The surface this nanobody covers combines part of a helix, a strand, and a loop near the target's C-terminal end. The target is MimD, the effector subunit of propane 2-monooxygenase from an unclassified Arthrobacter. Every structure and outcome below was computed, not measured: where I say a change helped or hurt binding, that is a model's forecast, and nobody knows whether any of these designs really binds.

Target, MimD: MNEMVFGSGAGSSNMCGVTLMNNQNGYVVAEVMGRKPGVKLVEFPSMIRVDSTETLTFDFAEIGEELGQDFDQTDFEEIMSTHYGRMVHFDDRTMLFANPEEAAEYIGFDLMPVQP

Starting nanobody: QVQLVESGGGLVQTGGSLRLSCAASGRTSSLYEMGWFRQAPGKEREFVSSIRWSSGSTFYANSVKGRFTISRDNAKNTVYLQMNSLKAEDTAVYYCAAALVSRVGGGSLRPNNYWGQGTQVTVSS

Structure prediction before any mutation:
Amino acid sequence: MNEMVFGSGAGSSNMCGVTLMNNQNGYVVAEVMGRKPGVKLVEFPSMIRVDSTETLTFDFAEIGEELGQDFDQTDFEEIMSTHYGRMVHFDDRTMLFANPEEAAEYIGFDLMPVQP
Amino acid sequence: QVQLVESGGGLVQTGGSLRLSCAASGRTSSLYEMGWFRQAPGKEREFVSSIRWSSGSTFYANSVKGRFTISRDNAKNTVYLQMNSLKAEDTAVYYCAAALVSRVGGGSLRPNNYWGQGTQVTVSS
């Protein structure tokens, strides 16, 4: 256990992370994210930590495919108890940045669809 | 909700000028960026120009640099596009766009984006 659940173990301060409930949805999200490079999982009796030194992207279509049913922002918010880093909510995903300035690439017109 | 109302389109001769306006109304306190895209018949919509609301920083597509100028009136939540030295290739429907960024619980951000209905710009010889 580390109350610094952010993966801020010795010497690291450039991380981000979430704490998830240890229910079915929480385990599926953790499983999907754990396959990704740089993602660390730590399971506790009542929660799962998901930490990364890189940007975390919780892709709802990807999670829904693994879960076998639709998964949306409301479902994600129900299982996330805490987080550290800059979190940005989209319709189709939630992104979490260790450096808030990196979120600027995902806000504004840089990521707007070219067709309405 | 935010509504965008464009005006200022029309027919103009090559070498002429037009000024487009777009007013944002509704819940505009989270305005982050406003600007313009355009779509010519048979082509994909493309970025033209934008302005970051708080800083005033401006951005332009290479095809319009030096000819188009974007500006804003913060008090009216209105963005303007001054289009000079117009060419036939500038013929398109011009769409106003607004990007908003709200703060939500826990310090999280929620971007929301809006489009206008478009205004026709036609440049003839």
């Amino acid at each position: 256990m580390n109350e610094m659940v952010f993966g801020s173990g010795a010497g690291s301060s450039n991380m981000c992370g979430v704490t998830l409930m240890n229910n079915q949805n929480g385990y599926v999200v953790a499983e999907v994210m754990g396959r990704k490079p740089g993602v660390k999982l730590v399971e506790f009796p009542s929660m799962i930590r998901v930490d990364s030194t890189e940007t975390l992207t919780f892709d709802f279509a990807e999670i829904g495919e693994e879960l076998g049913q639709d998964f949306d922002q409301t479902d994600f918010e129900e299982i996330m108890s805490t987080h550290y880093g800059r979190m940005v909510h989209f319709d189709d995903r939630t992104m979490l940045f260790a450096n808030p300035e990196e979120a600027a690439e995902y806000i504004g017109f840089d990521l707007m669809p070219v067709q309405p | 909700q935010v509504q965008l109302v464009e005006s200022g389109g029309g027919l103009v001769q090559t070498g002429g000028s037009l000024r487009l306006s777009c007013a944002a109304s509704g819940r505009t306190s989270s305005l982050y960026e406003m600007g313009w895209f355009r779509q010519a018949p048979g082509k994909e919509r493309e970025f033209v120009s934008s302005i970051r609301w708080s800083s005033g920083s401006t951005f332009y597509a290479n095809s319009v640099k030096g000819r188009f100028t974007i500006s804003r009136d913060n008090a009216k939540n209105t963005v303007y596009l001054q289009m000079n030295s117009l060419k036939a290739e500038d013929t398109a429907v011009y769409y106003c766009a607004a990007a908003l960024v709200s703060r939500v619980g826990g310090g999280s951000l929620r971007p929301n984006n809006y489009w206008g209905q478009g205004t026709q710009v036609t440049v003839s010889s």

Numbering is sequential along each chain, not an antibody scheme. On the target, the helix offers Gln73 and acidic Glu77, the strand runs through His83 and Arg86 to His89, and the loop presents Ile107, Gly108, Phe109 and Asp110. In the starting design, the binder's Glu33 (CDR1) hydrogen-bonded to the backbone of target Phe109, its Leu109 (CDR3) paired backbone to backbone with target Met87 and His89, and its Arg110 (CDR3) formed a salt bridge with target Glu77. That design was the first incumbent.

## Candidate 1: positions 107, 111 and 113

The changes, all in CDR3, were alanine in place of Gly107, valine in place of Pro111 and lysine in place of Asn113. As a result, predicted affinity increased, and this became the incumbent. Pro111 had packed on target Val88 and Phe90. Val111 packed on Phe90 and Ile107 and paired backbone to backbone with His89, probably because valine suits strand pairing better than proline. Lys113 hydrogen-bonded to the backbone of target Tyr106 and Gly108 and packed on Phe109, where Asn113 had no steady contact. Position 107 only grazed Arg86 either way. The pose shifted, costing Phe47 and Ser50 their contact with Phe109. The three changes can't be credited separately.

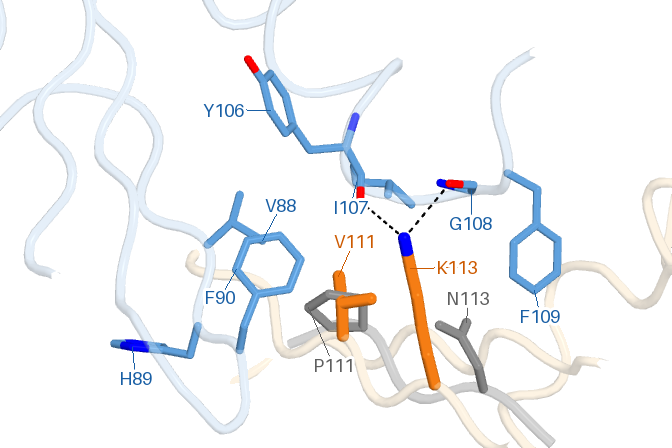
Valine in place of Pro111 and lysine in place of Asn113, near target His89, Phe90 and Phe109; old side chains are gray, new ones orange and target residues blue. The close-ups each come from a single predicted structure, whose polar contacts are dashed; the discussion ignores those that don't recur across predictions.

## Candidate 2: positions 33, 110 and 111

This one carried tryptophan in place of Glu33, lysine in place of Arg110 and proline in place of Val111. Together they left a much weaker binder by prediction, so the incumbent stayed. The binder moved to a different place on the target: Trp33 hydrogen-bonded to the backbone of Glu66 and Leu67, while Lys110 and Pro111 made only glancing contacts. Gone were Glu33's hold on Phe109, Arg110's salt bridge with Glu77 and Val111's pairing with His89. Losing glutamate's charged, polar side chain may have been part of the problem.

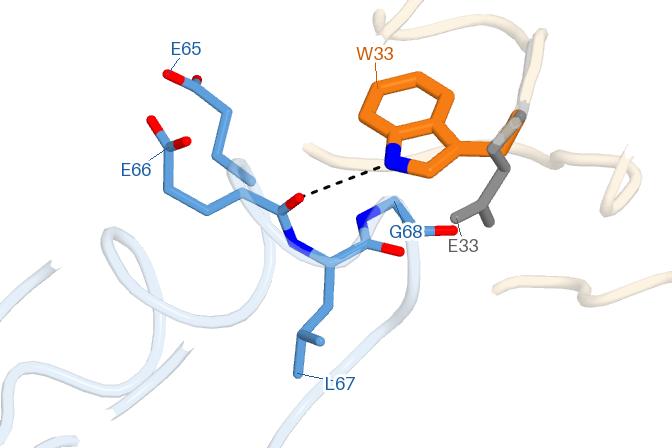
Tryptophan in place of Glu33, with the old binder laid onto the new pose, near target Glu66, Leu67 and Gly68.

## Candidate 3: positions 108, 109 and 110

Here CDR3 took threonine in place of Ser108, valine in place of Leu109 and serine in place of Arg110. Per the model, the set probably impaired recognition of the target badly, and the incumbent stayed. Thr108 kept Ser108's packing on target Met87, adding His89 and a hydrogen bond to His83. Val109 kept the strand pairing and the contact with Val88. Ser110, though, merely brushed His89. A short, uncharged serine can't replace arginine's salt bridge with Glu77, which is the likeliest visible cause.

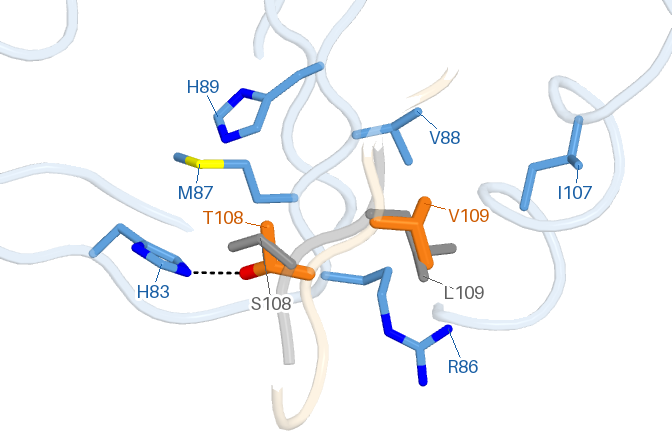
Valine in place of Leu109 and threonine in place of Ser108, near target His83, Met87 and Val88.

## Candidate 4: positions 33, 34 and 99

The changes were valine in place of Glu33, tyrosine in place of Met34 and valine in place of Ala99. As a result, predicted affinity decreased sharply, and the incumbent was kept. Val33 still packed on target Phe109 but lost the hydrogen bond to its backbone, which a hydrocarbon side chain can't make; that probably hurt. Position 34 touched Phe109 only lightly before and after, and Val99 packed on it just as Ala99 had. The pose also shifted, and Arg110 lost its salt bridge with Glu77, so the blame can't be pinned on one change.

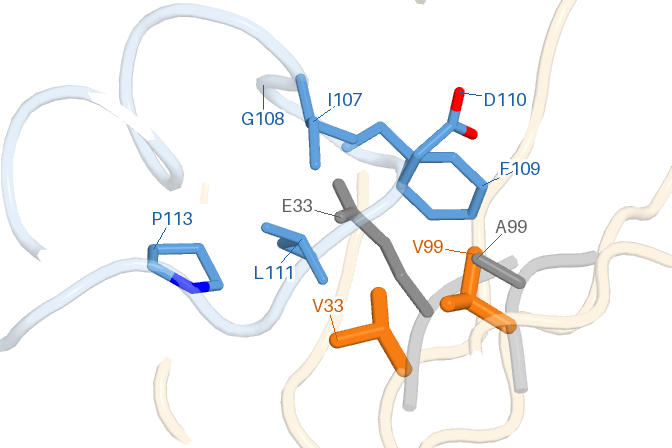
Valine in place of Glu33 and valine in place of Ala99, near target Gly108, Phe109 and Asp110.

## Candidate 5: positions 33, 59 and 111

This candidate had proline in place of Glu33, methionine in place of Phe59 (CDR2) and isoleucine in place of Val111. The combination left a far weaker binder by prediction, and the incumbent stayed. In the incumbent, Glu33 held target Phe109, Val111 paired with His89, and Phe59 had no steady contact. The model couldn't place the new version reliably, so there are no new contacts to compare and no way to say which change did the damage.

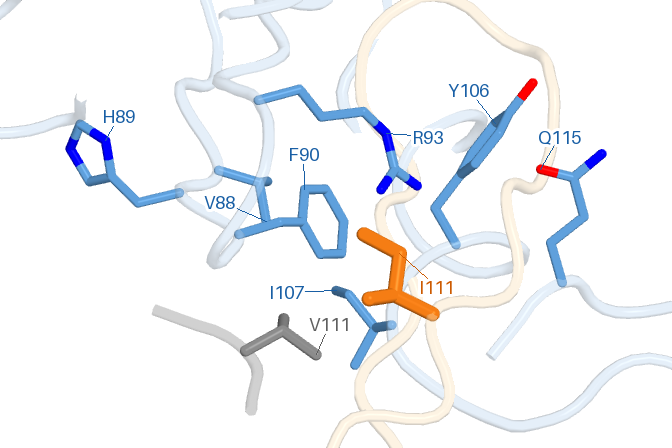
Isoleucine in place of Val111, with the variant laid onto the earlier design's pose, near target His89, Phe90 and Ile107.

## Candidate 6: positions 99, 106 and 108

CDR3 now took leucine in place of Ala99, isoleucine in place of Gly106 and threonine in place of Ser108. Per the model, this probably enhanced recognition of the target, and the candidate became the incumbent. Ala99 had packed on target Phe109 alone; Leu99 reached Ile107 and Gly108 as well, plausibly because a larger apolar side chain covers more of this loop. Thr108 packed on Met87 and His89 and hydrogen-bonded to His83, while Ile106 just touched His83. Ala107 gained backbone pairing with Met87, though Lys113 lost its bond to Gly108. The shares of the three changes remain unknown.

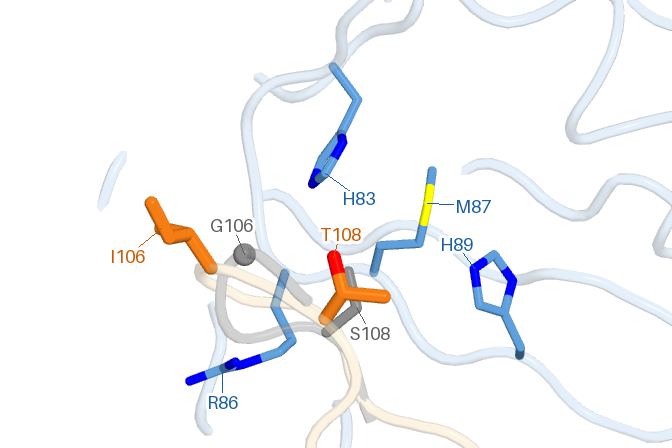
Threonine in place of Ser108 and isoleucine in place of Gly106, near target His83, Met87 and His89.

## Candidate 7: positions 32, 59 and 110

Leucine in place of Tyr32 (CDR1), tryptophan in place of Phe59 and glutamine in place of Arg110 came together. As a result, predicted affinity decreased, and the incumbent stayed. Tyr32 had packed on target Ile107, which Leu32 hardly reached; losing the large aromatic ring may explain part of the drop. Phe59 had packed on Asp110, while Trp59 only skimmed Met112. Gln110 kept the contact with His89 and added a hydrogen bond to Gln73, evidently not enough to compensate.

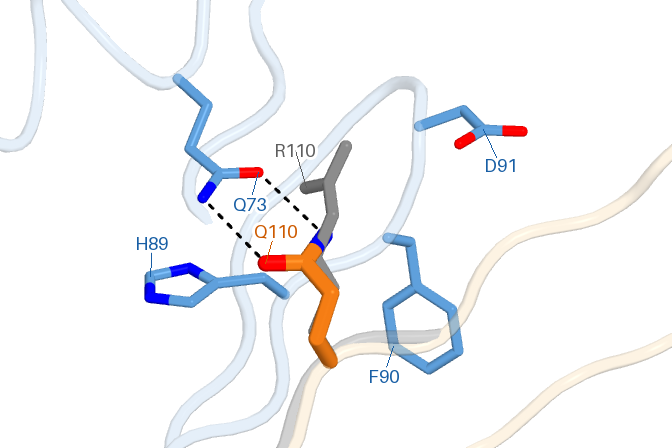
Glutamine in place of Arg110, near target Gln73, His89 and Asp91.

## Candidate 8: positions 59 and 97

The pair was histidine in place of Phe59 and arginine in place of Ala97 (CDR3). It left a weaker binder by prediction, so the incumbent held its place. Ala97 had packed on target Phe109; Arg97 only brushed Leu111. His59 had no steady contact, where Phe59 had packed on Asp110. The pose shifted, and Glu33 and Phe37 both lost Phe109. A long, charged arginine was probably a poor substitute for small alanine beside that aromatic residue.

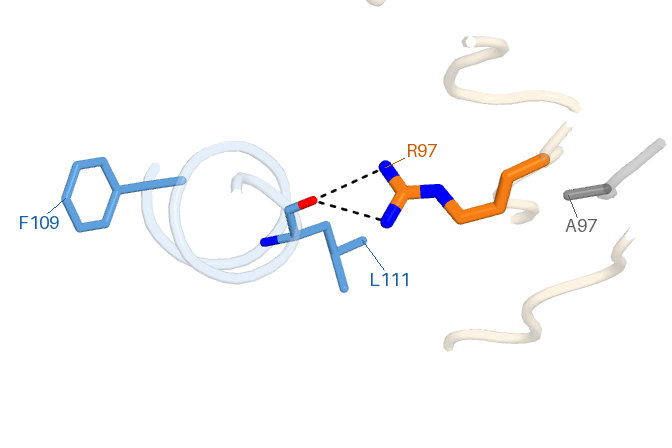
Arginine in place of Ala97, near target Phe109 and Leu111.

## Candidate 9: positions 99 and 107

Isoleucine in place of Leu99 was paired with glycine in place of Ala107. Per the model, the pair probably left recognition of the target intact, with about the same result, and the incumbent was retained. Ile99 packed on target Ile107, Gly108 and Phe109 just as Leu99 had, as you might expect from a side chain of equal size and similar greasiness. Gly107 kept the backbone hydrogen bonds to Arg86 and Met87. The one listed loss was Phe47's packing on Asp110.

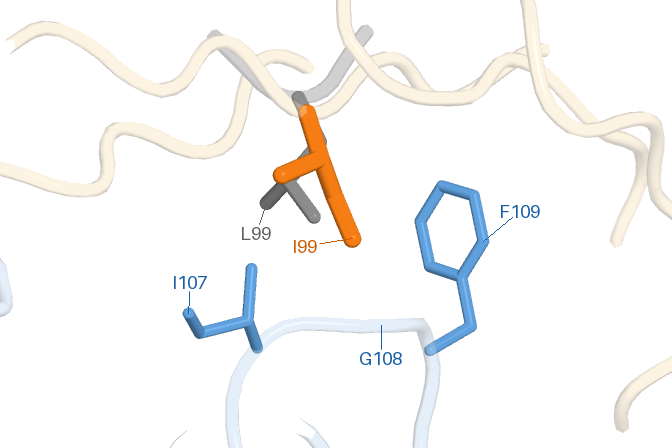
Isoleucine in place of Leu99, near target Ile107, Gly108 and Phe109.

## Candidate 10: positions 98, 108 and 110

This one tried phenylalanine in place of Ala98, phenylalanine in place of Thr108 and threonine in place of Arg110. As a result, predicted affinity decreased sharply, and the incumbent stayed. Before the changes, Ala98 lightly touched target Phe109, Thr108 hydrogen-bonded to His83 and packed on Met87 and His89, and Arg110 packed on His89. Afterward the model had no trustworthy placement, so the contacts can't explain the drop.

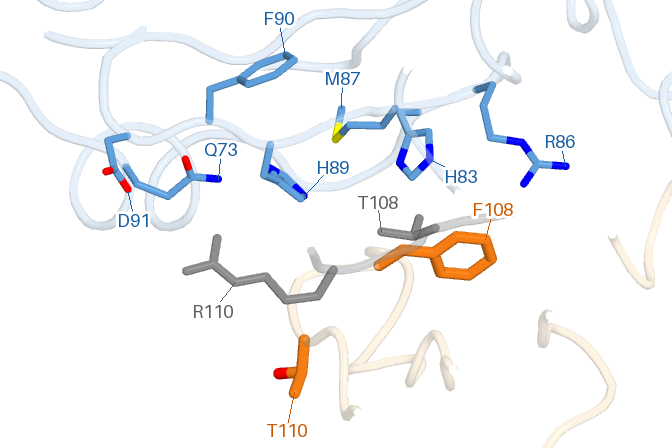
Phenylalanine in place of Thr108 and threonine in place of Arg110, near target His83, Met87 and His89.

## Candidate 11: positions 59, 109 and 113

The changes were valine in place of Phe59, valine in place of Leu109 and methionine in place of Lys113. They left a much weaker binder by prediction, and the incumbent stayed. Val59 lost the packing on target Asp110. Val109 kept both the strand pairing and the contact with Val88, and Met113 kept Phe109 while adding Met112. That is a small visible loss for such a large drop, so the contacts don't really explain it.

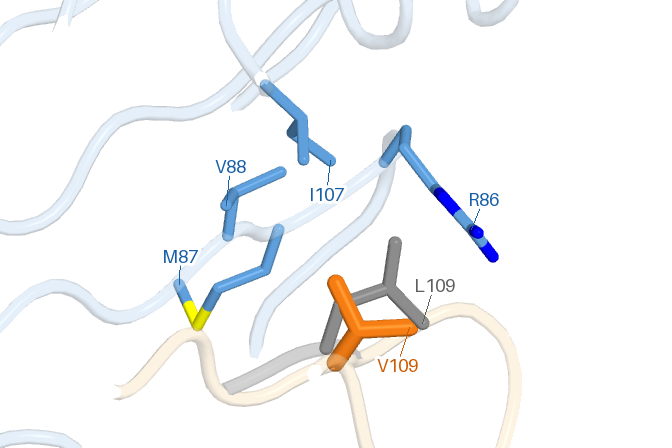
Valine in place of Leu109, near target Met87, Val88 and Ile107.

## Candidate 12: positions 59 and 103

Arginine in place of Phe59 came with threonine in place of Arg103 (CDR3). Per the model, the pair probably enhanced recognition of the target, and it became the incumbent. Phe59 had packed on target Asp110; Arg59 instead hydrogen-bonded to that residue's backbone. A polar, positively charged side chain plausibly suits the neighborhood of an aspartate. Position 103 had no steady contact before or after, so its contribution is unclear.

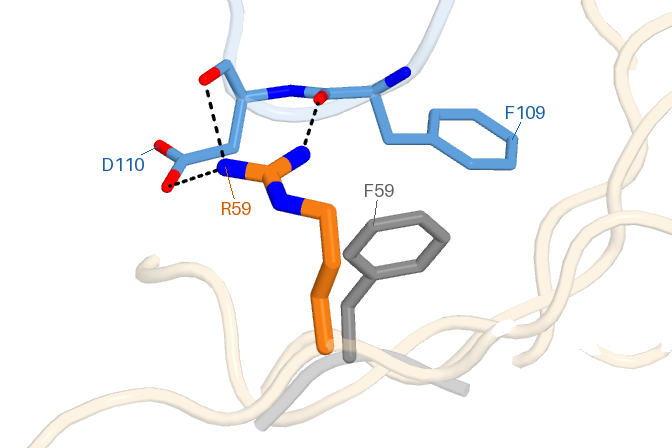
Arginine in place of Phe59, near target Phe109 and Asp110.

## Candidate 13: positions 33, 107 and 111

Three aromatics went in: tyrosine in place of Glu33, phenylalanine in place of Ala107 and tryptophan in place of Val111. As a result, predicted affinity decreased sharply, and the incumbent stayed. Glu33 had been holding target Phe109, Ala107 had backbone bonds to Arg86 and Met87, and Val111 paired with His89 while packing on Phe90 and Ile107. The model gave no dependable placement for the new version, so the cause stays open.

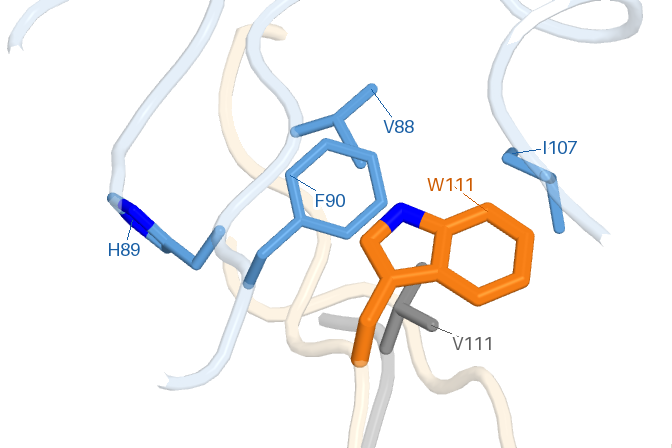
Tryptophan in place of Val111, with the variant laid onto the earlier design's pose, near target His89, Phe90 and Ile107.

## Candidate 14: positions 104, 109 and 113

CDR3 took glutamine in place of Val104, tryptophan in place of Leu109 and aspartate in place of Lys113. The set left a far weaker binder by prediction, and the incumbent stayed. Trp109 kept all of Leu109's contacts and added target Ala103, Ala104 and Ile107, while Gln104 made only light contacts. Asp113 gave up Lys113's packing on Phe109 and sat near Asp91, where like charges probably repelled. Arg59 also lost its hydrogen bond at Asp110, and Leu99 lost Ile107.

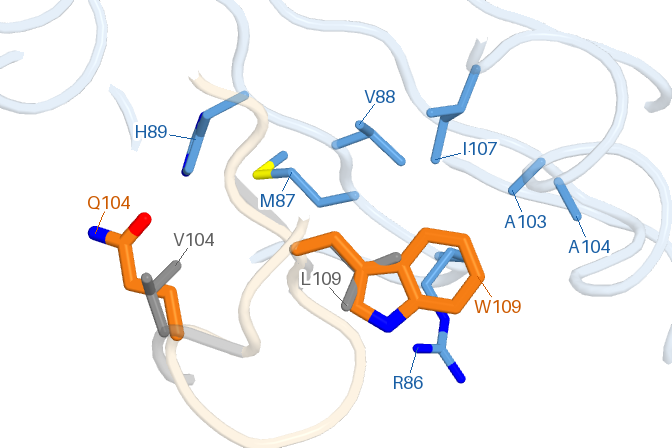
Tryptophan in place of Leu109 and glutamine in place of Val104, near target Val88, His89 and Ile107.

## Candidate 15: positions 99, 108 and 113

The changes were alanine in place of Leu99, serine in place of Thr108 and isoleucine in place of Lys113. Per the model, they probably impaired recognition of the target severely, and the incumbent stayed. Ala99 no longer reached target Ile107, and Ser108 only grazed Met87 and His89, where Thr108 had packed. Smaller side chains covering less surface may account for some of this. Ile113 kept Phe109 and added Met112. Arg52 gained a salt bridge with Asp110, but Arg59 lost its hydrogen bond there.

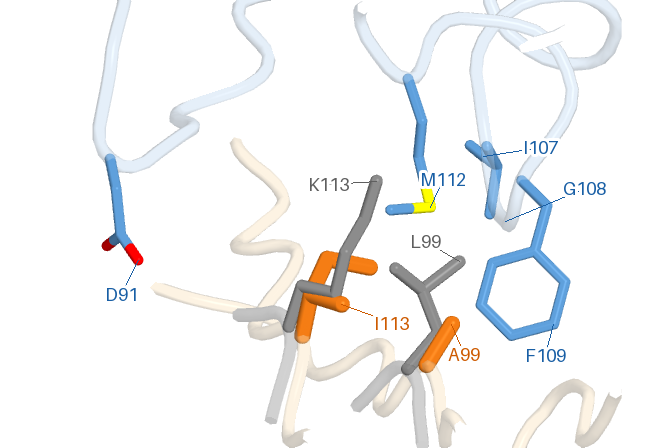
Alanine in place of Leu99 and isoleucine in place of Lys113, near target Ile107, Phe109 and Met112.

## Candidate 16: positions 107 and 111

Glycine in place of Ala107 was combined with proline in place of Val111. As a result, predicted affinity decreased sharply, and the incumbent stayed. Gly107 kept its backbone bonds to target Arg86 and Met87. Pro111 packed on Val88 and Phe90 but lost Ile107 and the backbone pairing with His89, an interaction proline is poorly suited to make. That is the likelier culprit, though Arg59's hydrogen bond at Asp110 disappeared too.

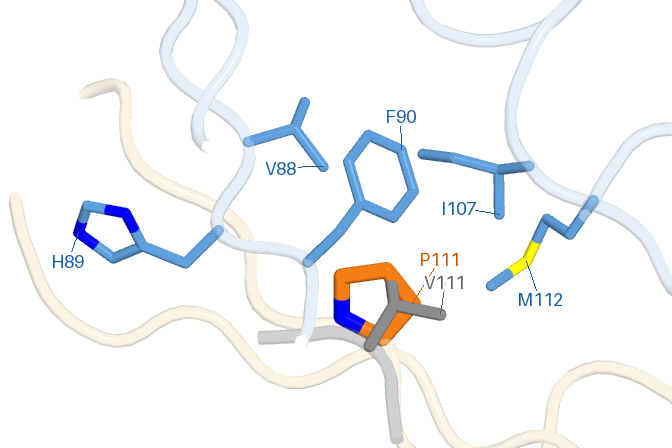
Proline in place of Val111, near target Val88, His89 and Phe90.

## Candidate 17: positions 32, 106 and 108

This candidate had glutamate in place of Tyr32, threonine in place of Ile106 and valine in place of Thr108. The trio left a much weaker binder by prediction, and the incumbent stayed. Tyr32 had packed on target Ile107; Glu32 had no steady contact, and a charged side chain is probably a poor match for that apolar residue. Val108 kept Met87 but lost His89, and position 106 made only a light contact either way. Arg59's hydrogen bond was lost again.

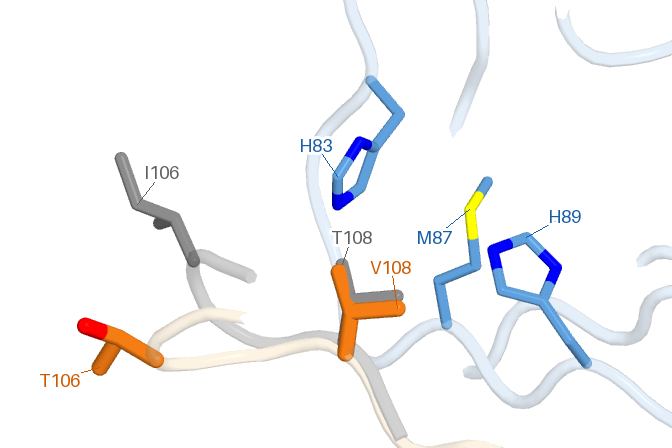
Valine in place of Thr108 and threonine in place of Ile106, near target His83, Met87 and His89.

## Where it ended up

The overall best was candidate 12, predicted to be far better than the starting design. It combined the changes from candidates 1, 6 and 12.

Best design: QVQLVESGGGLVQTGGSLRLSCAASGRTSSLYEMGWFRQAPGKEREFVSSIRWSSGSTRYANSVKGRFTISRDNAKNTVYLQMNSLKAEDTAVYYCAALLVSTVGIATLRVNKYWGQGTQVTVSS

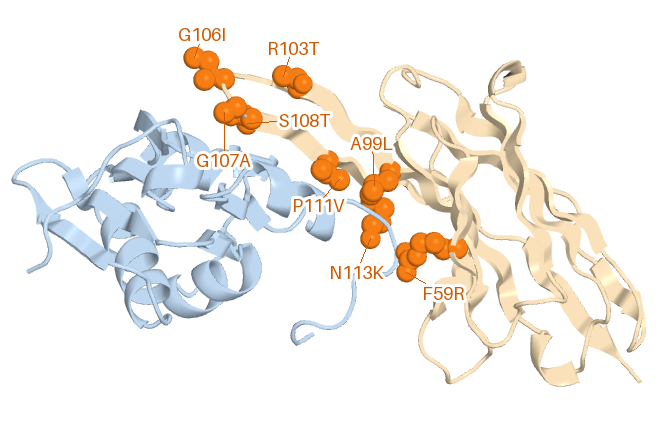
The whole final complex, with the target in pale blue, the binder in pale orange and the side chains that differ from the start as orange spheres.

## What this target wants from a binder

The predictions favor an apolar grip on the target's Ile107 to Phe109 loop, framed by polar anchors. On the binder, that meant leucine or isoleucine at 99, small alanine at 97 and tyrosine at 32. Glu33 looked important for holding the backbone of Phe109: tryptophan, valine, proline and tyrosine all came with large losses, though never as lone changes.

Along the target's strand, they favor Leu109 and Val111, which pair with it through their backbones. Avoid proline at 111. Valine or tryptophan at 109 kept the pairing yet appeared only in poor candidates, so contacts alone don't settle that position. Threonine at 108 looked reasonable, and alanine or glycine at 107 seemed interchangeable in candidate 9.

For charge, they favor arginine at 110, facing Glu77 and His89, and arginine at 59, beside Asp110. Lysine at 113 did best, while aspartate there risked repulsion from Asp91. Since every candidate mixed changes, treat these as leads to test one at a time.